Side-chain swaps in a minibinder against a MoaD/ThiS family protein

The target was a MoaD/ThiS family protein from Chloroflexota.

Target sequence: MASGVAASGDEVCVMLVKVELLGDLGKSTEGGDKKVDIEVDEGITVGEVLERLGVTREQTWNAAMNGNLAYSTDIVTKDATLIVFPPIAGG

Starting binder sequence: DNKYLNVLRLIYEQIVEAVKNGRPSAKEFKEMLDIFKYFLEKFLEERPSEDEKEEVMKMLKTLESLYEKFVNQ

Predicted complex (target, then binder):
Amino acid sequence: MASGVAASGDEVCVMLVKVELLGDLGKSTEGGDKKVDIEVDEGITVGEVLERLGVTREQTWNAAMNGNLAYSTDIVTKDATLIVFPPIAGG
Amino acid sequence: DNKYLNVLRLIYEQIVEAVKNGRPSAKEFKEMLDIFKYFLEKFLEERPSEDEKEEVMKMLKTLESLYEKFVNQ
Repeated sequence: MASGVAASGDEVCVMLVKVELLGDLGKSTEGGDKKVDIEVDEGITVGEVLERLGVTREQTWNAAMNGNLAYSTDIVTKDATLIVFPPIAGG
Repeated sequence: DNKYLNVLRLIYEQIVEAVKNGRPSAKEFKEMLDIFKYFLEKFLEERPSEDEKEEVMKMLKTLESLYEKFVNQ
């Protein structure tokens, strides 16, 4: 009767976020990788994703999420693509 | 919503402002121009309207002209 393993009742709401770090920002990641795919829980912010990748709060950056300007406090959307770039000309 | 268009506008405005106020080095200008071109490629992949393409291509032409003047002292 119980040959099948019941599916776990725990549904983890994870999402895949593709991150590309332009310029010297990629040097902050753990392998120096400029393109990183990361699985995160829903509700994470852009700033939190970047901190997990090693981009510290002392670094300044701009971000585009799915082609639109995004800020540190913005919630990352499902299947987001984040492109992070340094401030232009001393920004 | 026009993907990457507002990103390109921000980068363009910042480059123009930098030239106006601080005269970046040729290396700094090249780095800024490369970032603009990176997003330009993304913008074009999103199949923008002809008006949007025209706006962005005029930005590129202006930036390349400024860069050439900058390096051809």

All structures and changes in binding described here were predicted by computer, and none was measured in the lab.

The first candidate made the swap Y4N in a loop near the binder's N-terminus. Y4 lay against the target's G67 and I83 and formed a backbone-to-backbone hydrogen bond with G67. Computed binding went down, so the starting design remained the running best. N4 kept the hydrogen bond but lost both packing contacts, and the binder's I35 and F39 adjusted their contacts. The small polar side chain probably could not cover the surface that the ring had.

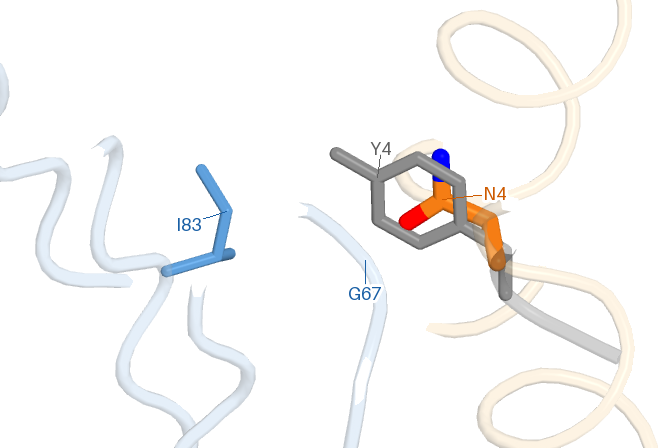
Y4N beside the target's G67 and I83, with the old side chain in gray, the new one in orange and target residues in blue. Each close-up shows one of several predicted models, with close polar atoms joined by dashes; the description keeps to bonds found in a majority of the models.

Y38E changed a residue in the binder's second helix that hydrogen-bonded to the target's E20 and rested against E20, L22 and I83. The modelled interface deteriorated sharply, and the swap was dropped. E38 only grazed L22, and the binder shifted on the target. Glutamate likely failed in two ways, removing a ring from a hydrophobic patch and bringing a negative charge near the acidic E20.

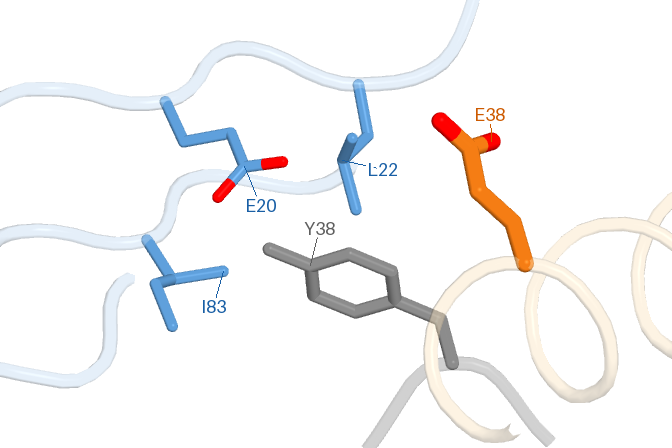
Y38E with the target's E20, L22 and I83.

In the binder's first helix, V7A shortened a side chain that touched the target's L69 and F85. This swap was expected to hurt and was not kept. A7 still reached L69 but lost F85, and a new contact between the binder's F39 and the target's A64 did not compensate. Valine's two methyl groups apparently filled space that alanine left open.

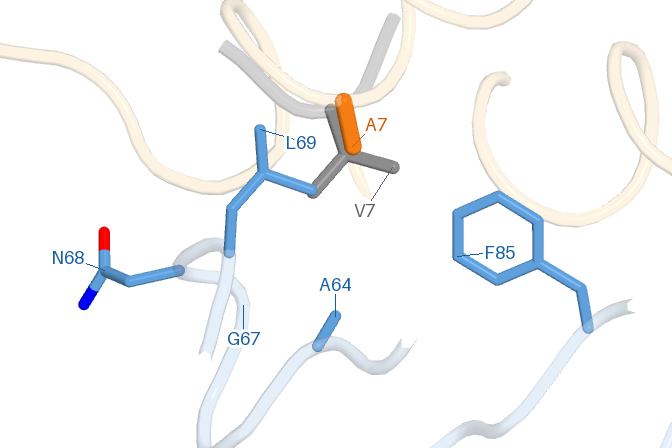
V7A among the target's A64, G67, N68, L69 and F85.

Farther along that helix, A18L enlarged a residue that just brushed the target's A89. Computed binding stayed about level, leaving the starting design as the running best. L18 made only a glancing contact with the target's I88, so the extra hydrophobic bulk seemed to find little to bury itself against.

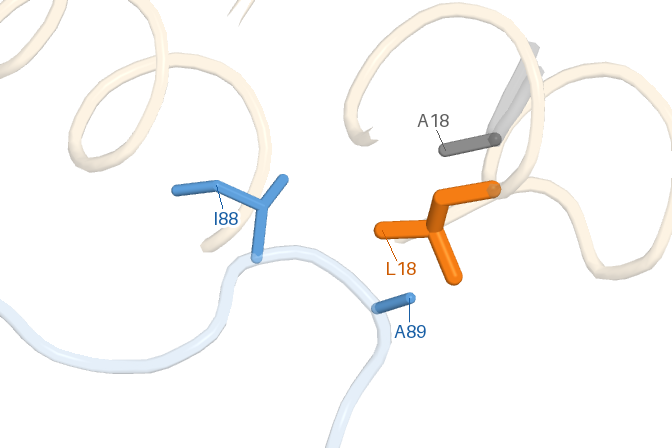
A18L near the target's I88 and A89.

Next came L10F, also in the first helix, where the leucine touched only the target's L69. The modelled interface improved, and this candidate became the running best. F10 retained L69 and added the target's N62 and F85, while the binder's V7 gained a contact with the target's N68. The broad ring probably bridged a stretch of surface that leucine was too small to span.

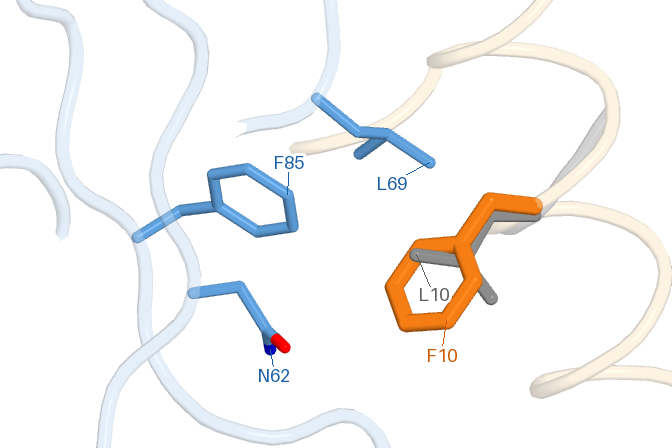
L10F with the target's N62, L69 and F85.

M32D placed a charge in the binder's second helix, where methionine had leaned on the target's I88. Computed binding went up, and D32 joined F10 in the running best. The aspartate stayed against I88 and added a hydrogen bond to the backbone of the target's A89. A carboxylate is a good acceptor for an exposed backbone NH, which may explain why a charged residue suited a spot beside a hydrophobic one.

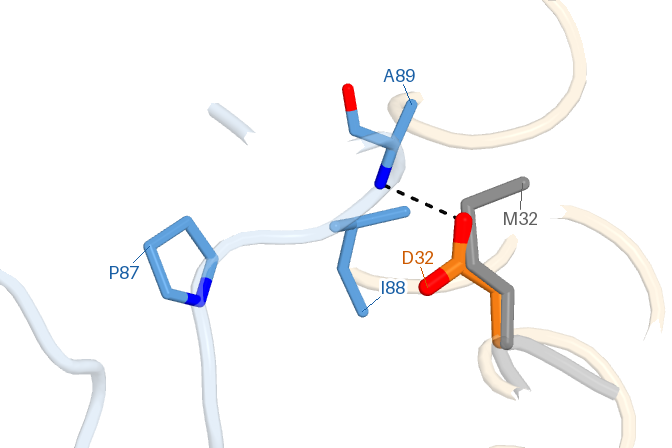
M32D beside the target's P87, I88 and A89.

The swap E31Q removed the charge from the neighboring binder residue, which had no lasting contact with the target. The modelled interface was about as good as before, and E31 stayed. Q31 did not engage the target either. The binder's K42 picked up a contact with the target's I83, without evident benefit.

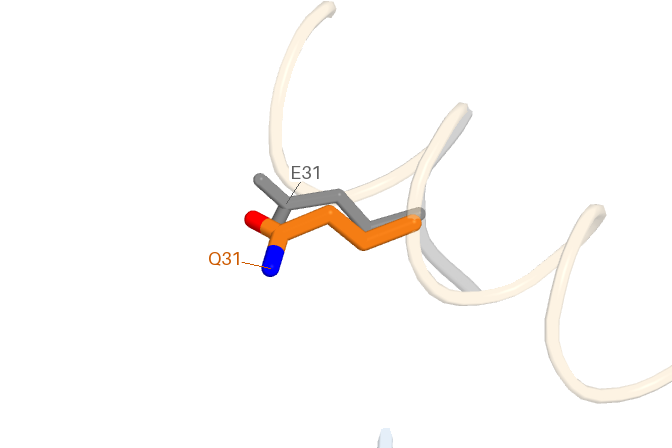
E31Q, with no target residue close enough to be drawn.

F10L returned leucine to the binder position where phenylalanine touched the target's N62, L69 and F85, this time with D32 present. Computed binding went down, so F10 was retained. L10 reached only L69, and the contact between the binder's K42 and the target's I83, which appeared here too, did not offset the loss. The reversal supported the idea that the ring's wider reach mattered, with either methionine or aspartate at position 32.

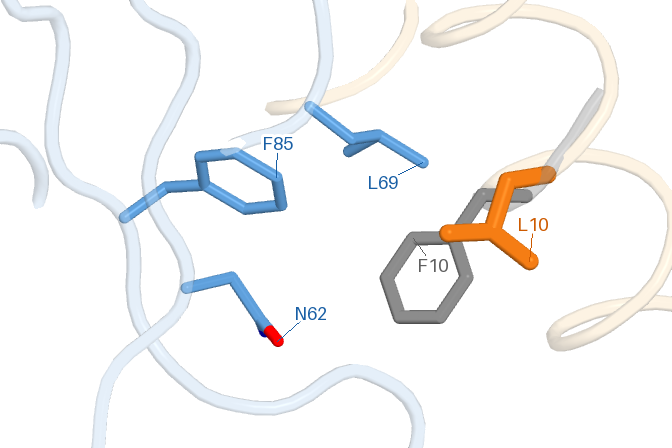
F10L with the target's N62, L69 and F85.

In the loop between the binder's first two helices, S25T added a methyl group to a residue that made no consistent contact with the target. It was expected neither to help nor to hurt, and it was not adopted. T25 likewise stayed clear of the target, which presumably explained the indifference.

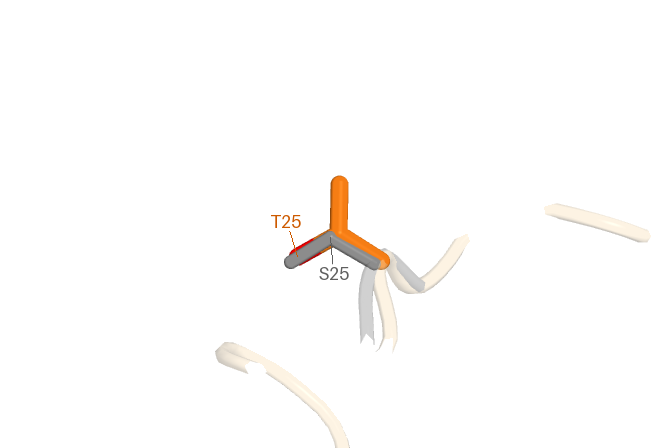
S25T, with no target residue near enough to be shown.

I15T put a smaller, more polar residue in the binder's first helix, where isoleucine lay against the target's I88. Computed binding hardly moved, and the running best kept I15. T15 only skimmed I88. That contact may have been dispensable because the binder's I11, Q14 and D32 also flanked I88.

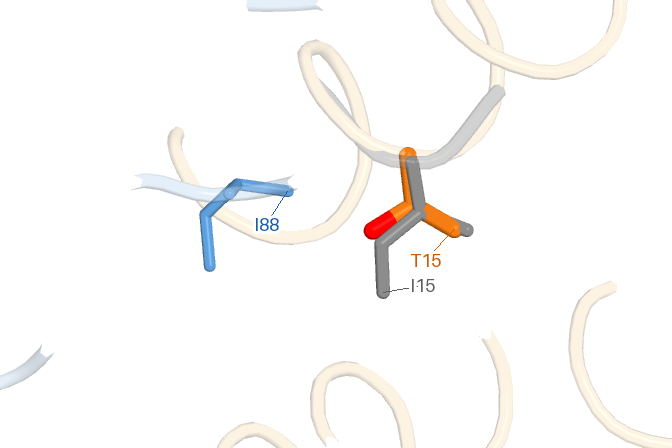
I15T next to the target's I88.

With I35Y, a ring entered the binder's second helix at a position that touched the target's F85 and P86. The modelled interface neither improved nor deteriorated appreciably, so I35 remained. Y35 held on to P86 and gave up F85, reaching the target's L22 and G23 instead. The gains and the loss plausibly cancelled, showing that a larger side chain could relocate contacts without improving on them.

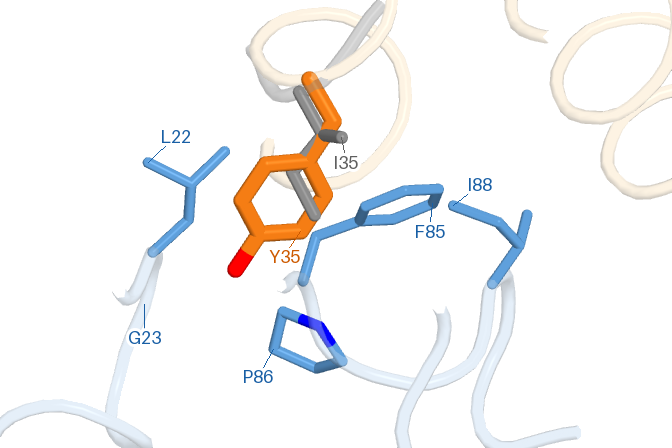
I35Y among the target's L22, G23, F85, P86 and I88.

E52D shortened an acidic residue in the binder's third helix that had no regular partner on the target. Computed binding was essentially unchanged, and the swap was set aside. D52 kept the same charge and also stayed off the interface, so the target probably had little to distinguish.

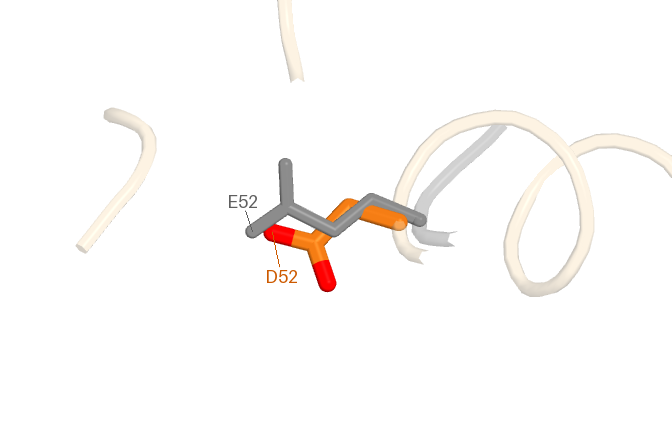
E52D, with no target residue within drawing range.

The same shortening was tried in the binder's second helix with E28D, where glutamate lightly brushed the target's G90. This swap was expected to make little difference, and the running best stood. D28 had no persistent contact with the target, suggesting that the faint touch on G90 had contributed little.

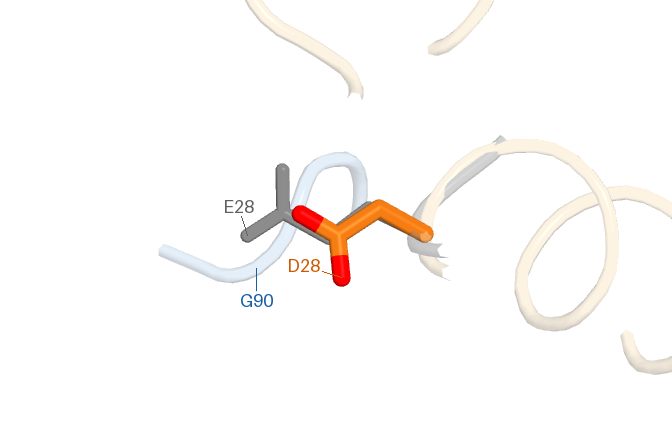
E28D near the target's G90.

F10Y added a hydroxyl to the binder's ring that rested on the target's N62, L69 and F85. Computed binding held roughly steady, and F10 was kept. Y10 preserved all of those contacts and formed a hydrogen bond to N62. A polar group must give up bonds to water to make such a bond, so the net gain may have been negligible. Taken with the leucine results, this pointed to the aromatic ring as the useful feature.

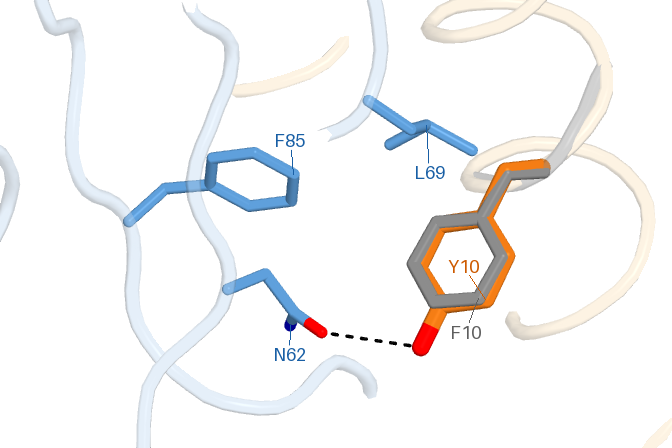
F10Y with the target's N62, L69 and F85.

A18G removed the methyl group with which the binder's alanine grazed the target's A89. The modelled interface came out much the same, and A18 stayed. G18 lay in marginal contact with the target's G90, and the binder's R23 gained a hydrogen bond to the G90 backbone. The contacts did not explain why that bond brought no benefit. With glycine, alanine and leucine all faring alike, position 18 appeared peripheral.

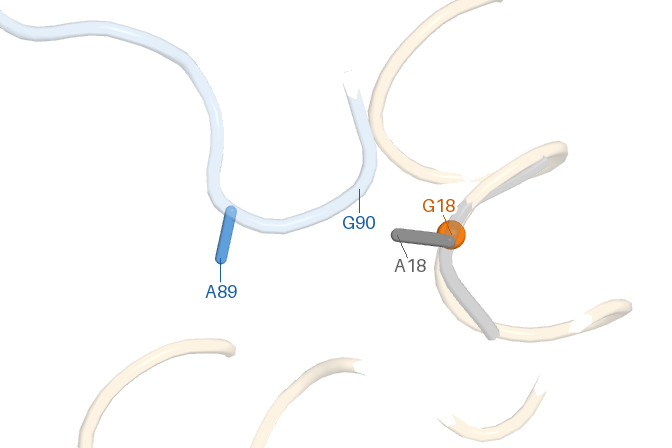
A18G near the target's A89 and G90.

Q14K introduced a positive charge in the binder's first helix, where glutamine lay alongside the target's I88. Computed binding showed no real change, and the swap was not carried forward. K14 also rested on I88, probably because both side chains offered a similar run of methylene groups beneath their polar tips.

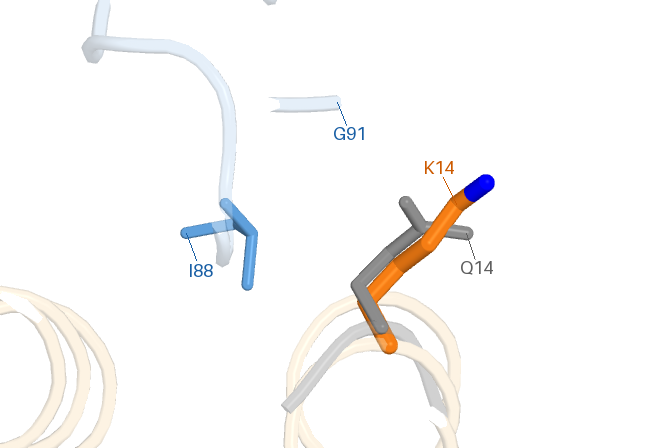
Q14K with the target's I88 and G91.

The best design overall carried two swaps, L10F and M32D. Its computed binding was far above that of the starting design, and its interface was predicted with confidence.

Final binder sequence: DNKYLNVLRFIYEQIVEAVKNGRPSAKEFKEDLDIFKYFLEKFLEERPSEDEKEEVMKMLKTLESLYEKFVNQ

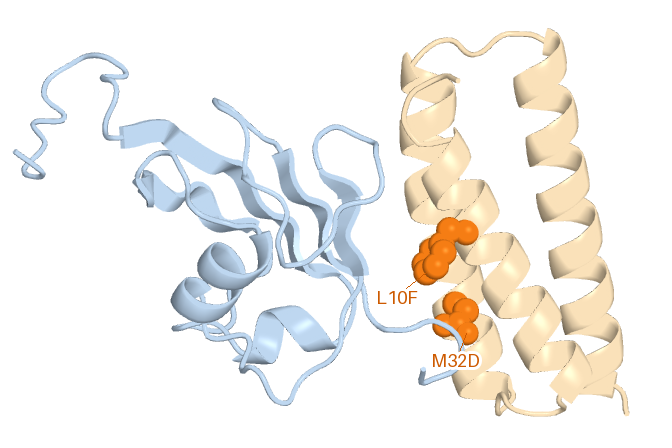
The whole final complex, with the target in pale blue, the binder in pale orange and the side chains that differ from the start as orange spheres.

For this target, the predictions favored a binder that covered the hydrophobic strand residues L22, I83 and F85, along with the loop residues L69 and I88. The binder's Y38 mattered most among the positions tested, pairing a ring against the target's L22 and I83 with a hydrogen bond to E20. The models also preferred tyrosine to asparagine at binder position 4, valine to alanine at 7, and an aromatic ring, either phenylalanine or tyrosine, at 10. At binder position 32 they favored aspartate, able to bond to the target's A89 backbone. The binder's I11 and F39 lay against the target's F85 but were never swapped, so their importance was inferred from contacts alone.

The predictions argued against shrinking the side chains at binder positions 4, 7 and 10, and most strongly against replacing Y38 with an acid facing the target's E20. Binder positions 14, 15, 18, 25, 28, 31, 35 and 52 tolerated the swaps tried but gained nothing from them. Extra bulk or an extra hydrogen bond was not always expected to help, and both swaps that raised computed binding kept an existing contact while adding a new one.